# Side-chain swaps in a minibinder against a Pseudomonas DUF1217 protein

The target is a DUF1217 domain-containing protein from Pseudomonas, of which the sequence here may be one domain. Its site is largely helical, with adjoining loops, and mixes aromatic, aliphatic and charged side chains.

Target sequence: MSMGTVGSWASAAGLKIFVKDATPAAKSKIQSDKAKQLLRTIGKDPLAIDTIKMASAKLRPKFKDFNPEQVTPTQLGKISTFLKDNGLIDTFTASLMLNAGEEFDKFGVQKKPDDKFNALEYFATQINIIQDRSLKKDVYSNYMVPAYKKAINVLQNLQQFGSTGAAVTVNTKA

Starting binder sequence: DEEEEEEEDIERLAREPKRNIRILQNRLKNSEEEGDESPEEVEMDKKILEATIDEFDEAMKELKQ

The binder has 65 residues and presents two helices to the site. Helix 1 reaches target F92, Y122, Y140 and Y148, among others, while helix 2 lies along target R133, V139, Y140 and Y143.

All structures and effects on binding are computed, not measured, and reflect how a predictive model judges each interface. Each mutant is made from and compared with the template, the best design up to that point.

## 1. E4R, E16Q and L24A

Binder E4, in a loop, has no lasting target contact. On helix 1, E16 hydrogen-bonds to target Y122 and Y148 and rests against Q126, while L24 touches target F92.

Predicted binding is reduced, and the mutant cannot be placed reliably. Alanine may leave F92 poorly covered, but the three swaps cannot be separated.

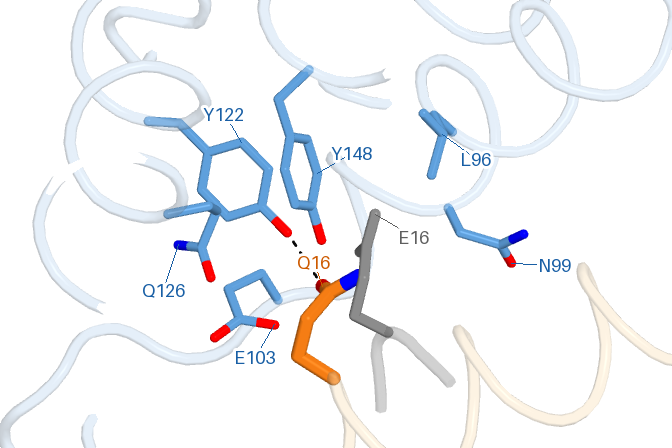
Binder E16Q near target Y122, Q126 and Y148, with the old side chain gray, the new one orange and target residues blue. Here and below, any dashes link polar atoms that lie close in one sampled model; the discussion ignores those that don't recur across predictions.

## 2. E8T, E16R and E55K

Binder E8, in a loop, lies near the like-charged target E103, and E16 bonds to target Y122 and Y148. On helix 2, E55 leans on target Y140 and forms a salt bridge with R133.

Together these swaps are expected to hurt, and no dependable pose emerges. Lysine would face R133 with a like charge, and arginine cannot accept hydrogen bonds as E16 does. Either could outweigh any relief near E103.

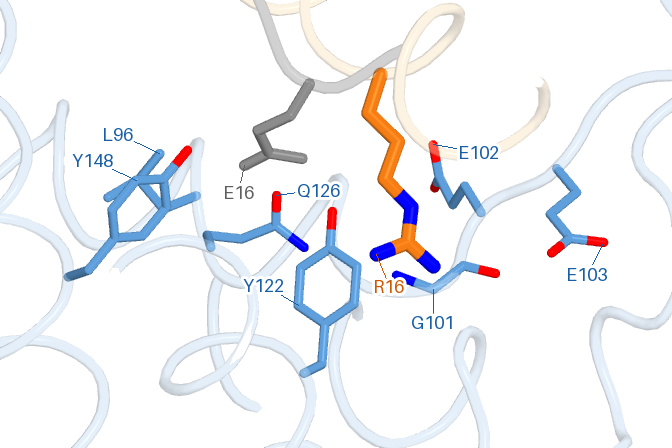
Binder E16R, overlaid on the earlier pose, near target E103, Y122, Q126 and Y148.

## 3. K47H

Binder K47, on helix 2, only grazes target V139.

Predicted binding is essentially unchanged, so the template stays. The pose shifts and histidine settles against V139, a contact that seems too peripheral to matter.

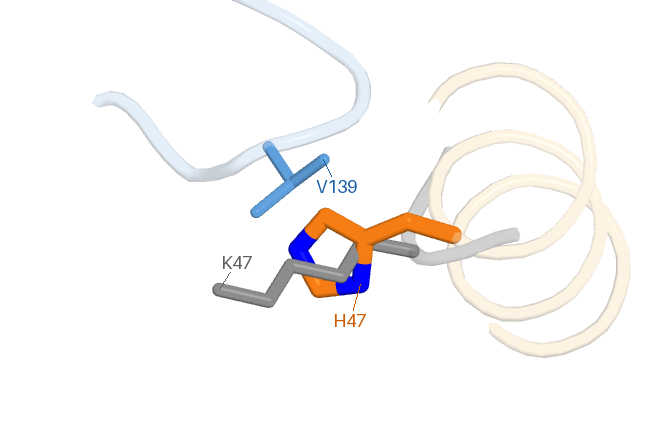
Binder K47H beside target V139.

## 4. E7R, E16H and I48L

Binder E7, in a loop, makes no consistent contact. E16 bonds to target Y122 and Y148, and I48 on helix 2 rests against target Y143.

The mutant has reduced predicted binding and an uncertain placement. Histidine may not reproduce the hydrogen-bond geometry of glutamate, or leucine may fit Y143 less well, but no swap is tested alone.

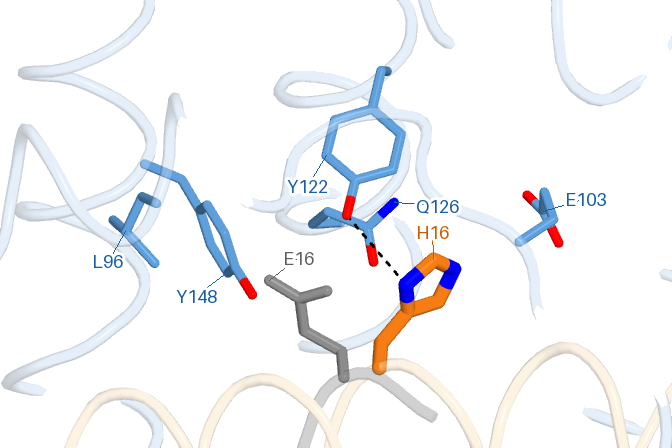
Binder E16H near target Y122, Q126 and Y148.

## 5. P17T

Binder P17 sits within helix 1, at the edge of contact with target Y140.

This swap is expected to help, and the mutant becomes the template. T17 lies against Y140 in a shifted pose. Binder E5 gains a salt bridge to target K34 and binder R12 a hydrogen bond to target Q31, although binder E16 loses target Y148 and binder D9 nears the like-charged target D132. Proline lacks a backbone NH and tends to kink helices, so replacing it may let helix 1 seat better.

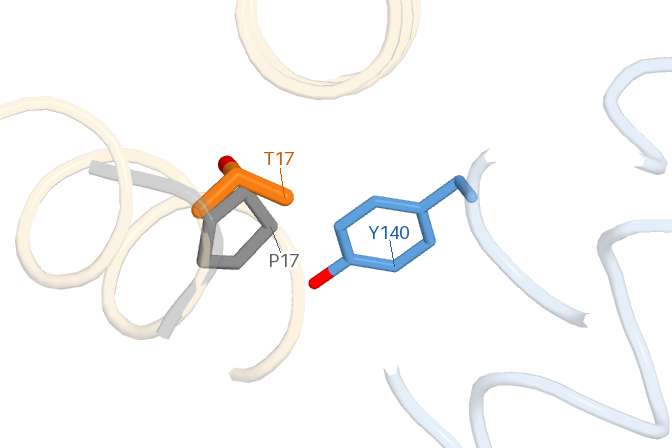
Binder P17T beside target Y140.

## 6. A51F

Binder A51, on helix 2, fits against target V139 and Y140.

Predicted binding is reduced. F51 keeps the V139 contact but loses Y140, and a new salt bridge from binder R22 to target E102 does not compensate. The ring is probably too bulky for such a close approach.

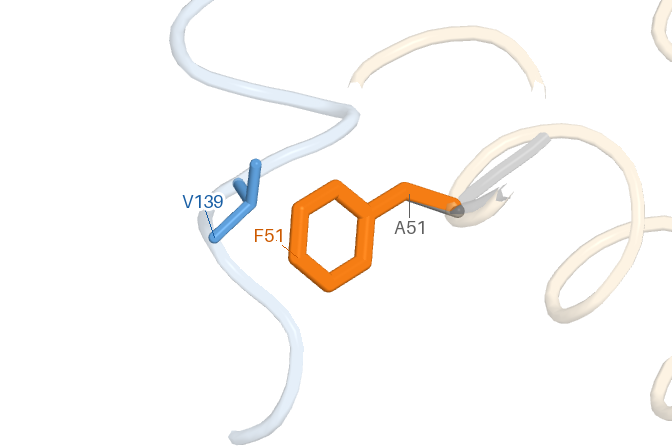
Binder A51F beside target V139, with the old binder overlaid on the new pose.

## 7. L13F

Binder L13, on helix 1, touches target I129 and R133.

Predicted binding is greatly improved, making this mutant the template. F13 keeps those partners and also reaches target I130 and Y140. As the pose shifts, binder R27 gains a hydrogen bond to target Y143, while binder E5 loses its bridge to target K34. The larger ring plausibly fills this mostly nonpolar patch better in the present pose.

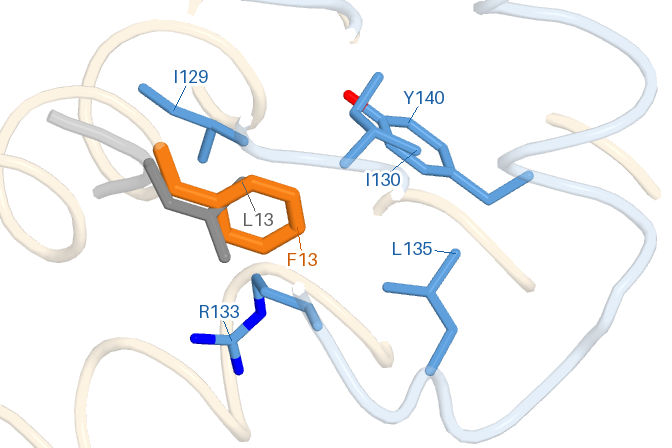
Binder L13F among target I129, I130, R133, L135 and Y140.

## 8. R12A, E16Q and M44Q

On helix 1, binder R12 lies against target I129, and E16 bonds to target Y122 and Y148 while touching Q126. M44, on helix 2, has no persistent partner.

The combination is expected to hurt badly. A12 merely brushes target Q126, Q16 keeps the Y122 bond but only touches Y148, and Q44 finds no partner. The pose shifts, parting binder D9 from target I129 and binder T17 from target Y140. Losing the long R12 side chain may loosen this end of the helix, though that is not isolated.

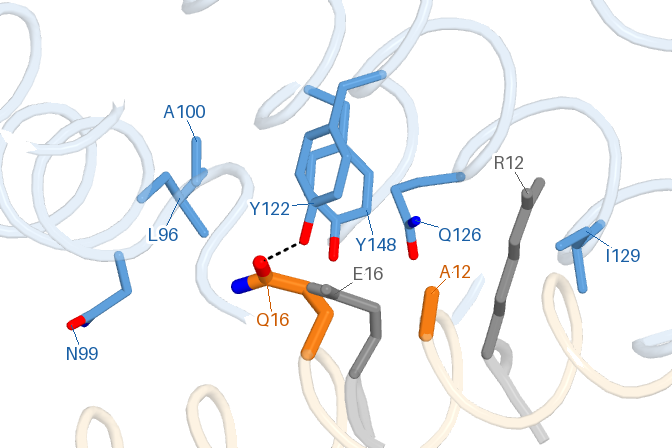
Binder E16Q and R12A near target Y122, Q126, I129 and Y148.

## 9. N20Y, E55D and E58Y

Binder N20, on helix 1, hydrogen-bonds to target Y140 and Y148 and touches M144. On helix 2, E55 rests on target Y140 and E58 skims target R133.

Predicted binding is sharply reduced, with no trustworthy pose. A tyrosine is unlikely to fit where a small amide links the target's tyrosines, although the other swaps may contribute.

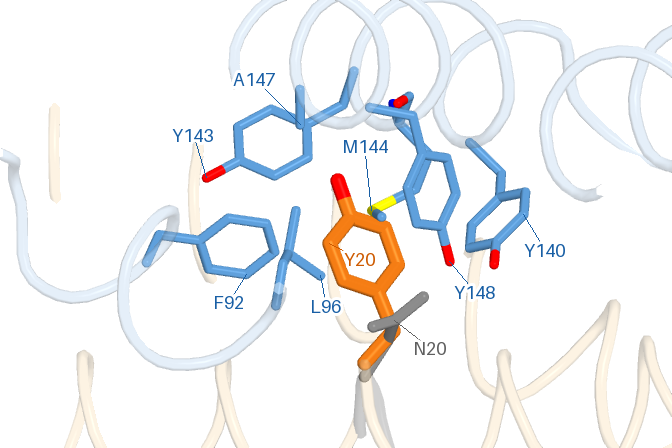
Binder N20Y, overlaid on the earlier pose, near target Y140, Y143, M144 and Y148.

## 10. E16Q, R27M and E55H

Binder E16 bonds to target Y122 and Y148, and R27, further along helix 1, bonds to target Y143. Binder E55 leans on target Y140.

The swaps improve predicted binding, and all three enter the template. In a shifted pose, Q16 hydrogen-bonds to target Y140 and Q126, including the Q126 backbone, and touches I130 and Y148. M27 covers target T91, F92 and S95. H55 lies against target L135 and Y140 and bonds to D138. New salt bridges join binder R12 to target D132 and binder D36 to target K84.

Each swap is chemically plausible: glutamine both donates and accepts hydrogen bonds, methionine suits an aromatic surface, and histidine removes a negative charge near D138. None can be credited alone, and E16Q also occurs in mutants 1 and 8, where predicted binding falls.

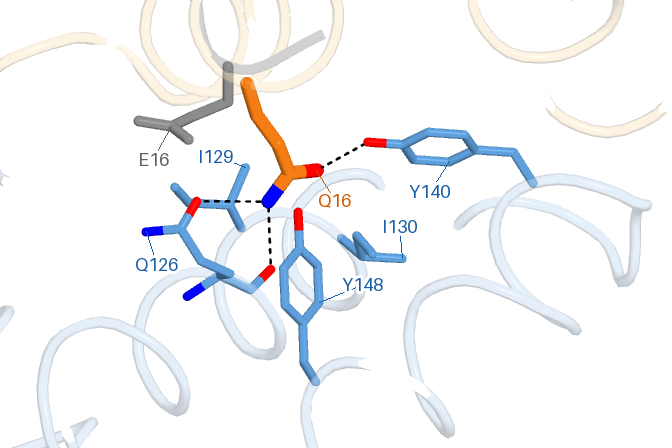
Binder E16Q near target Q126, I130, Y140 and Y148, with the old binder overlaid on the new pose.

## 11. Q16L, N20M and I23L

Binder Q16 bonds to target Q126 and Y140, N20 bonds to target Y140 and Y148, and I23 touches target N99. All lie on helix 1.

A large drop in binding is predicted, and the binder has no well-defined placement. Leucine and methionine cannot replace the amides' hydrogen bonds, which probably leaves polar target groups unsatisfied. I23L may add to the loss.

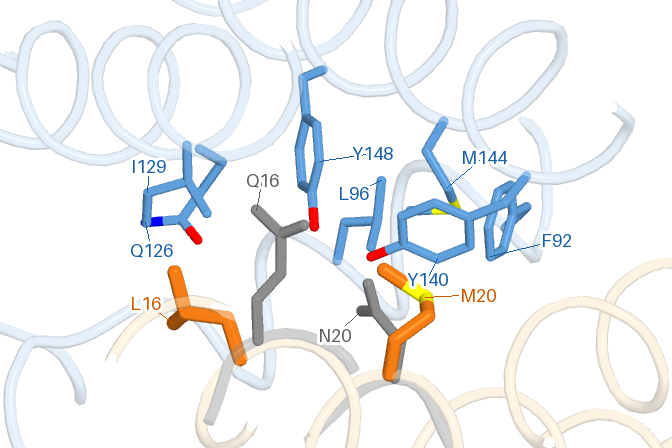
Binder Q16L and N20M, overlaid on the earlier pose, near target Q126, Y140, M144 and Y148.

## 12. K47H

In the present template, binder K47 still makes only glancing contact with target V139.

The swap is expected to hurt severely. H47 has no stable partner, and the binder adopts a different pose. Local contacts do not explain the loss. The same swap is neutral in mutant 3, so its effect appears to depend on the template.

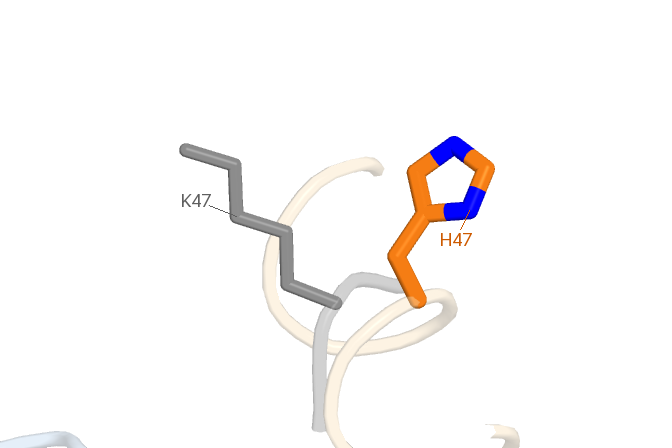
Binder K47H, with the old binder overlaid on the new pose and no target residue close enough to draw.

## 13. R22E

Binder R22, on helix 1, rests against G108 in a target loop.

Predicted binding is much reduced. E22 holds no contact and the pose shifts. Binder F13, R19 and L24 gain some packing, but binder R12 loses target I129 and its salt bridge to D132. The loop includes target E102 and E103, so reversing the charge may cause repulsion.

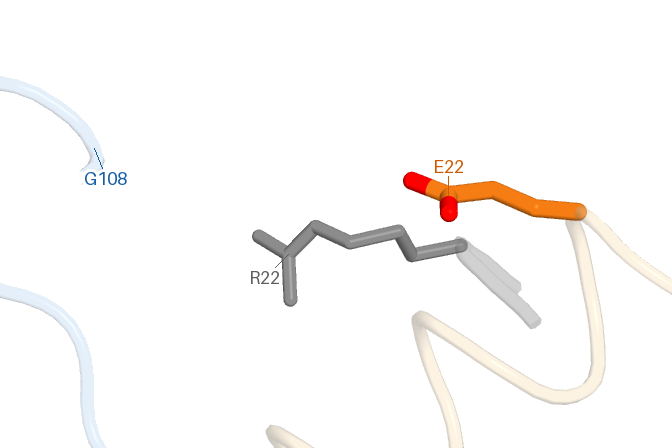
Binder R22E near target G108.

## 14. I23V

Binder I23 touches target N99 from the middle of helix 1.

Although it removes only one carbon, the swap is expected to hurt greatly. The binder takes a different pose, with V23 against target F92. The length of isoleucine may help hold the helix in register.

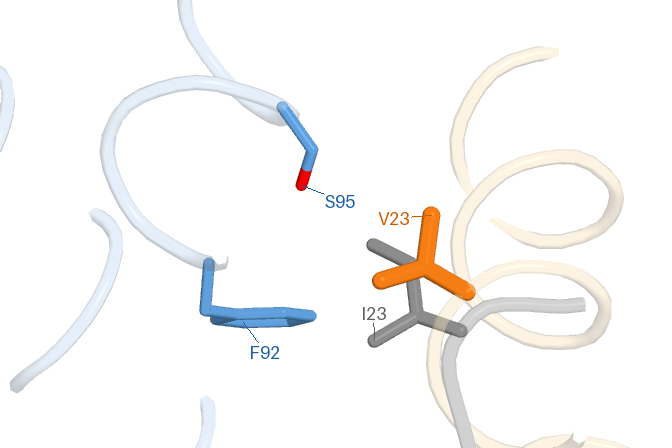
Binder I23V near target F92 and S95, with the old binder overlaid on the new pose.

## 15. F13A

Binder F13 lies among target I129, R133, L135 and Y140.

Predicted binding stays about level, and the template is kept. A13 touches only R133. In the shifted pose, binder I48 gains target F92 and binder A51 gains target Y143, while binder R19 loses its bond to the target N99 backbone. These helix 2 contacts may offset the missing ring, which helps in mutant 7 but appears dispensable here.

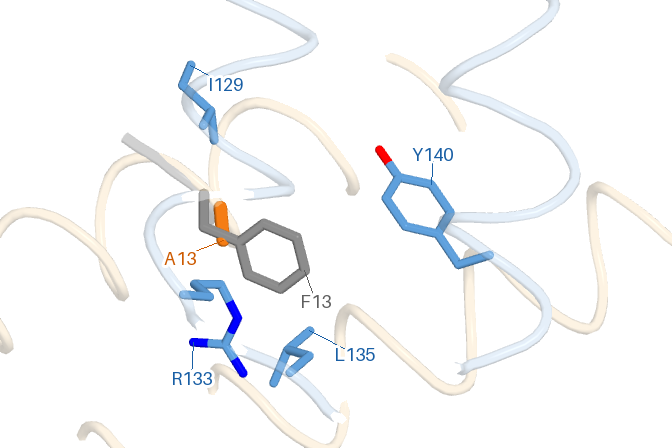
Binder F13A near target I129, R133, L135 and Y140.

## 16. I23S

Binder I23 offers a branched, nonpolar side chain to target N99.

Predicted binding is strongly reduced. S23 hydrogen-bonds to target S95, but the pose shifts. Binder Q16 loses target I130 and the Q126 backbone, and binder R12 trades target D132 for E102. As with valine, a smaller side chain seems unable to keep the helix in place.

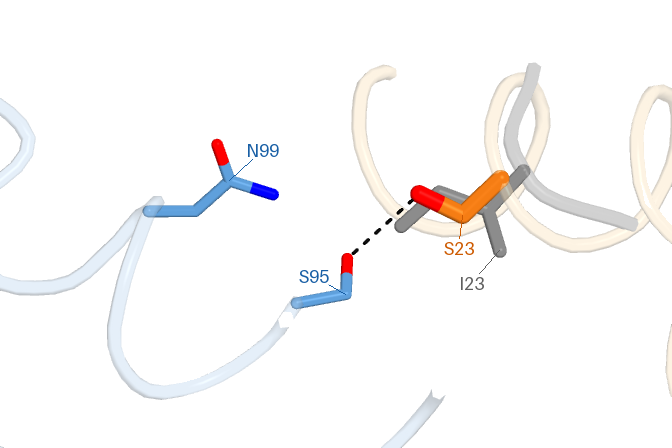
Binder I23S near target S95 and N99, with the old binder overlaid on the new pose.

## The final design and what the target wants

Mutant 10 is the best overall, carrying L13F, E16Q, P17T, R27M and E55H. Its interface is confidently modelled, and its predicted binding is far better than that of the starting binder.

Final binder sequence: DEEEEEEEDIERFARQTKRNIRILQNMLKNSEEEGDESPEEVEMDKKILEATIDHFDEAMKELKQ

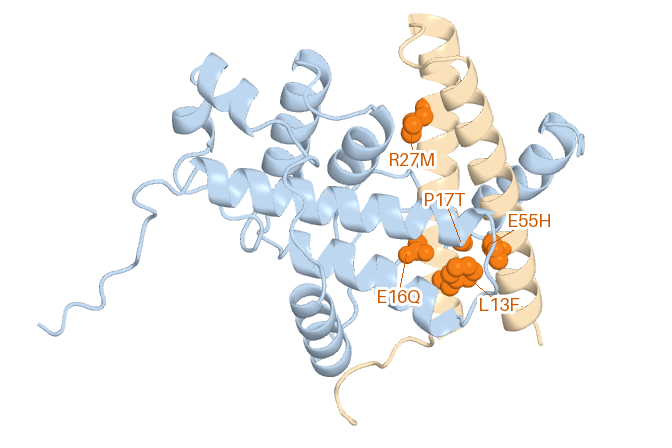
The final complex, with the target pale blue, the binder pale orange and side chains that differ from the start as orange spheres.

The predictions favor a binder that surrounds target Y140 from both helices. On helix 1, they favor threonine over proline at 17 and amides at 16 and 20, which hydrogen-bond to target Q126, Y140 and Y148. On helix 2, they favor a small residue at 51. Methionine at 27 against target F92 and histidine at 55 beside target D138 fit well, though they are supported only together with Q16. Phenylalanine outperforms leucine at binder 13, but alanine is tolerated in the final template.

The models also prefer isoleucine at binder 23 and arginine at 22, near the target's acidic loop. Binder R12, D36 and E62 add flanking salt bridges to target D132, K84 and R133.

The swaps to avoid are those that shrink binder 23, make 22 acidic, enlarge 51 to an aromatic ring or put histidine at 47 in the final template. Bulky or nonpolar replacements for the amides at 16 and 20 also look unfavorable, although that evidence comes only from combined swaps.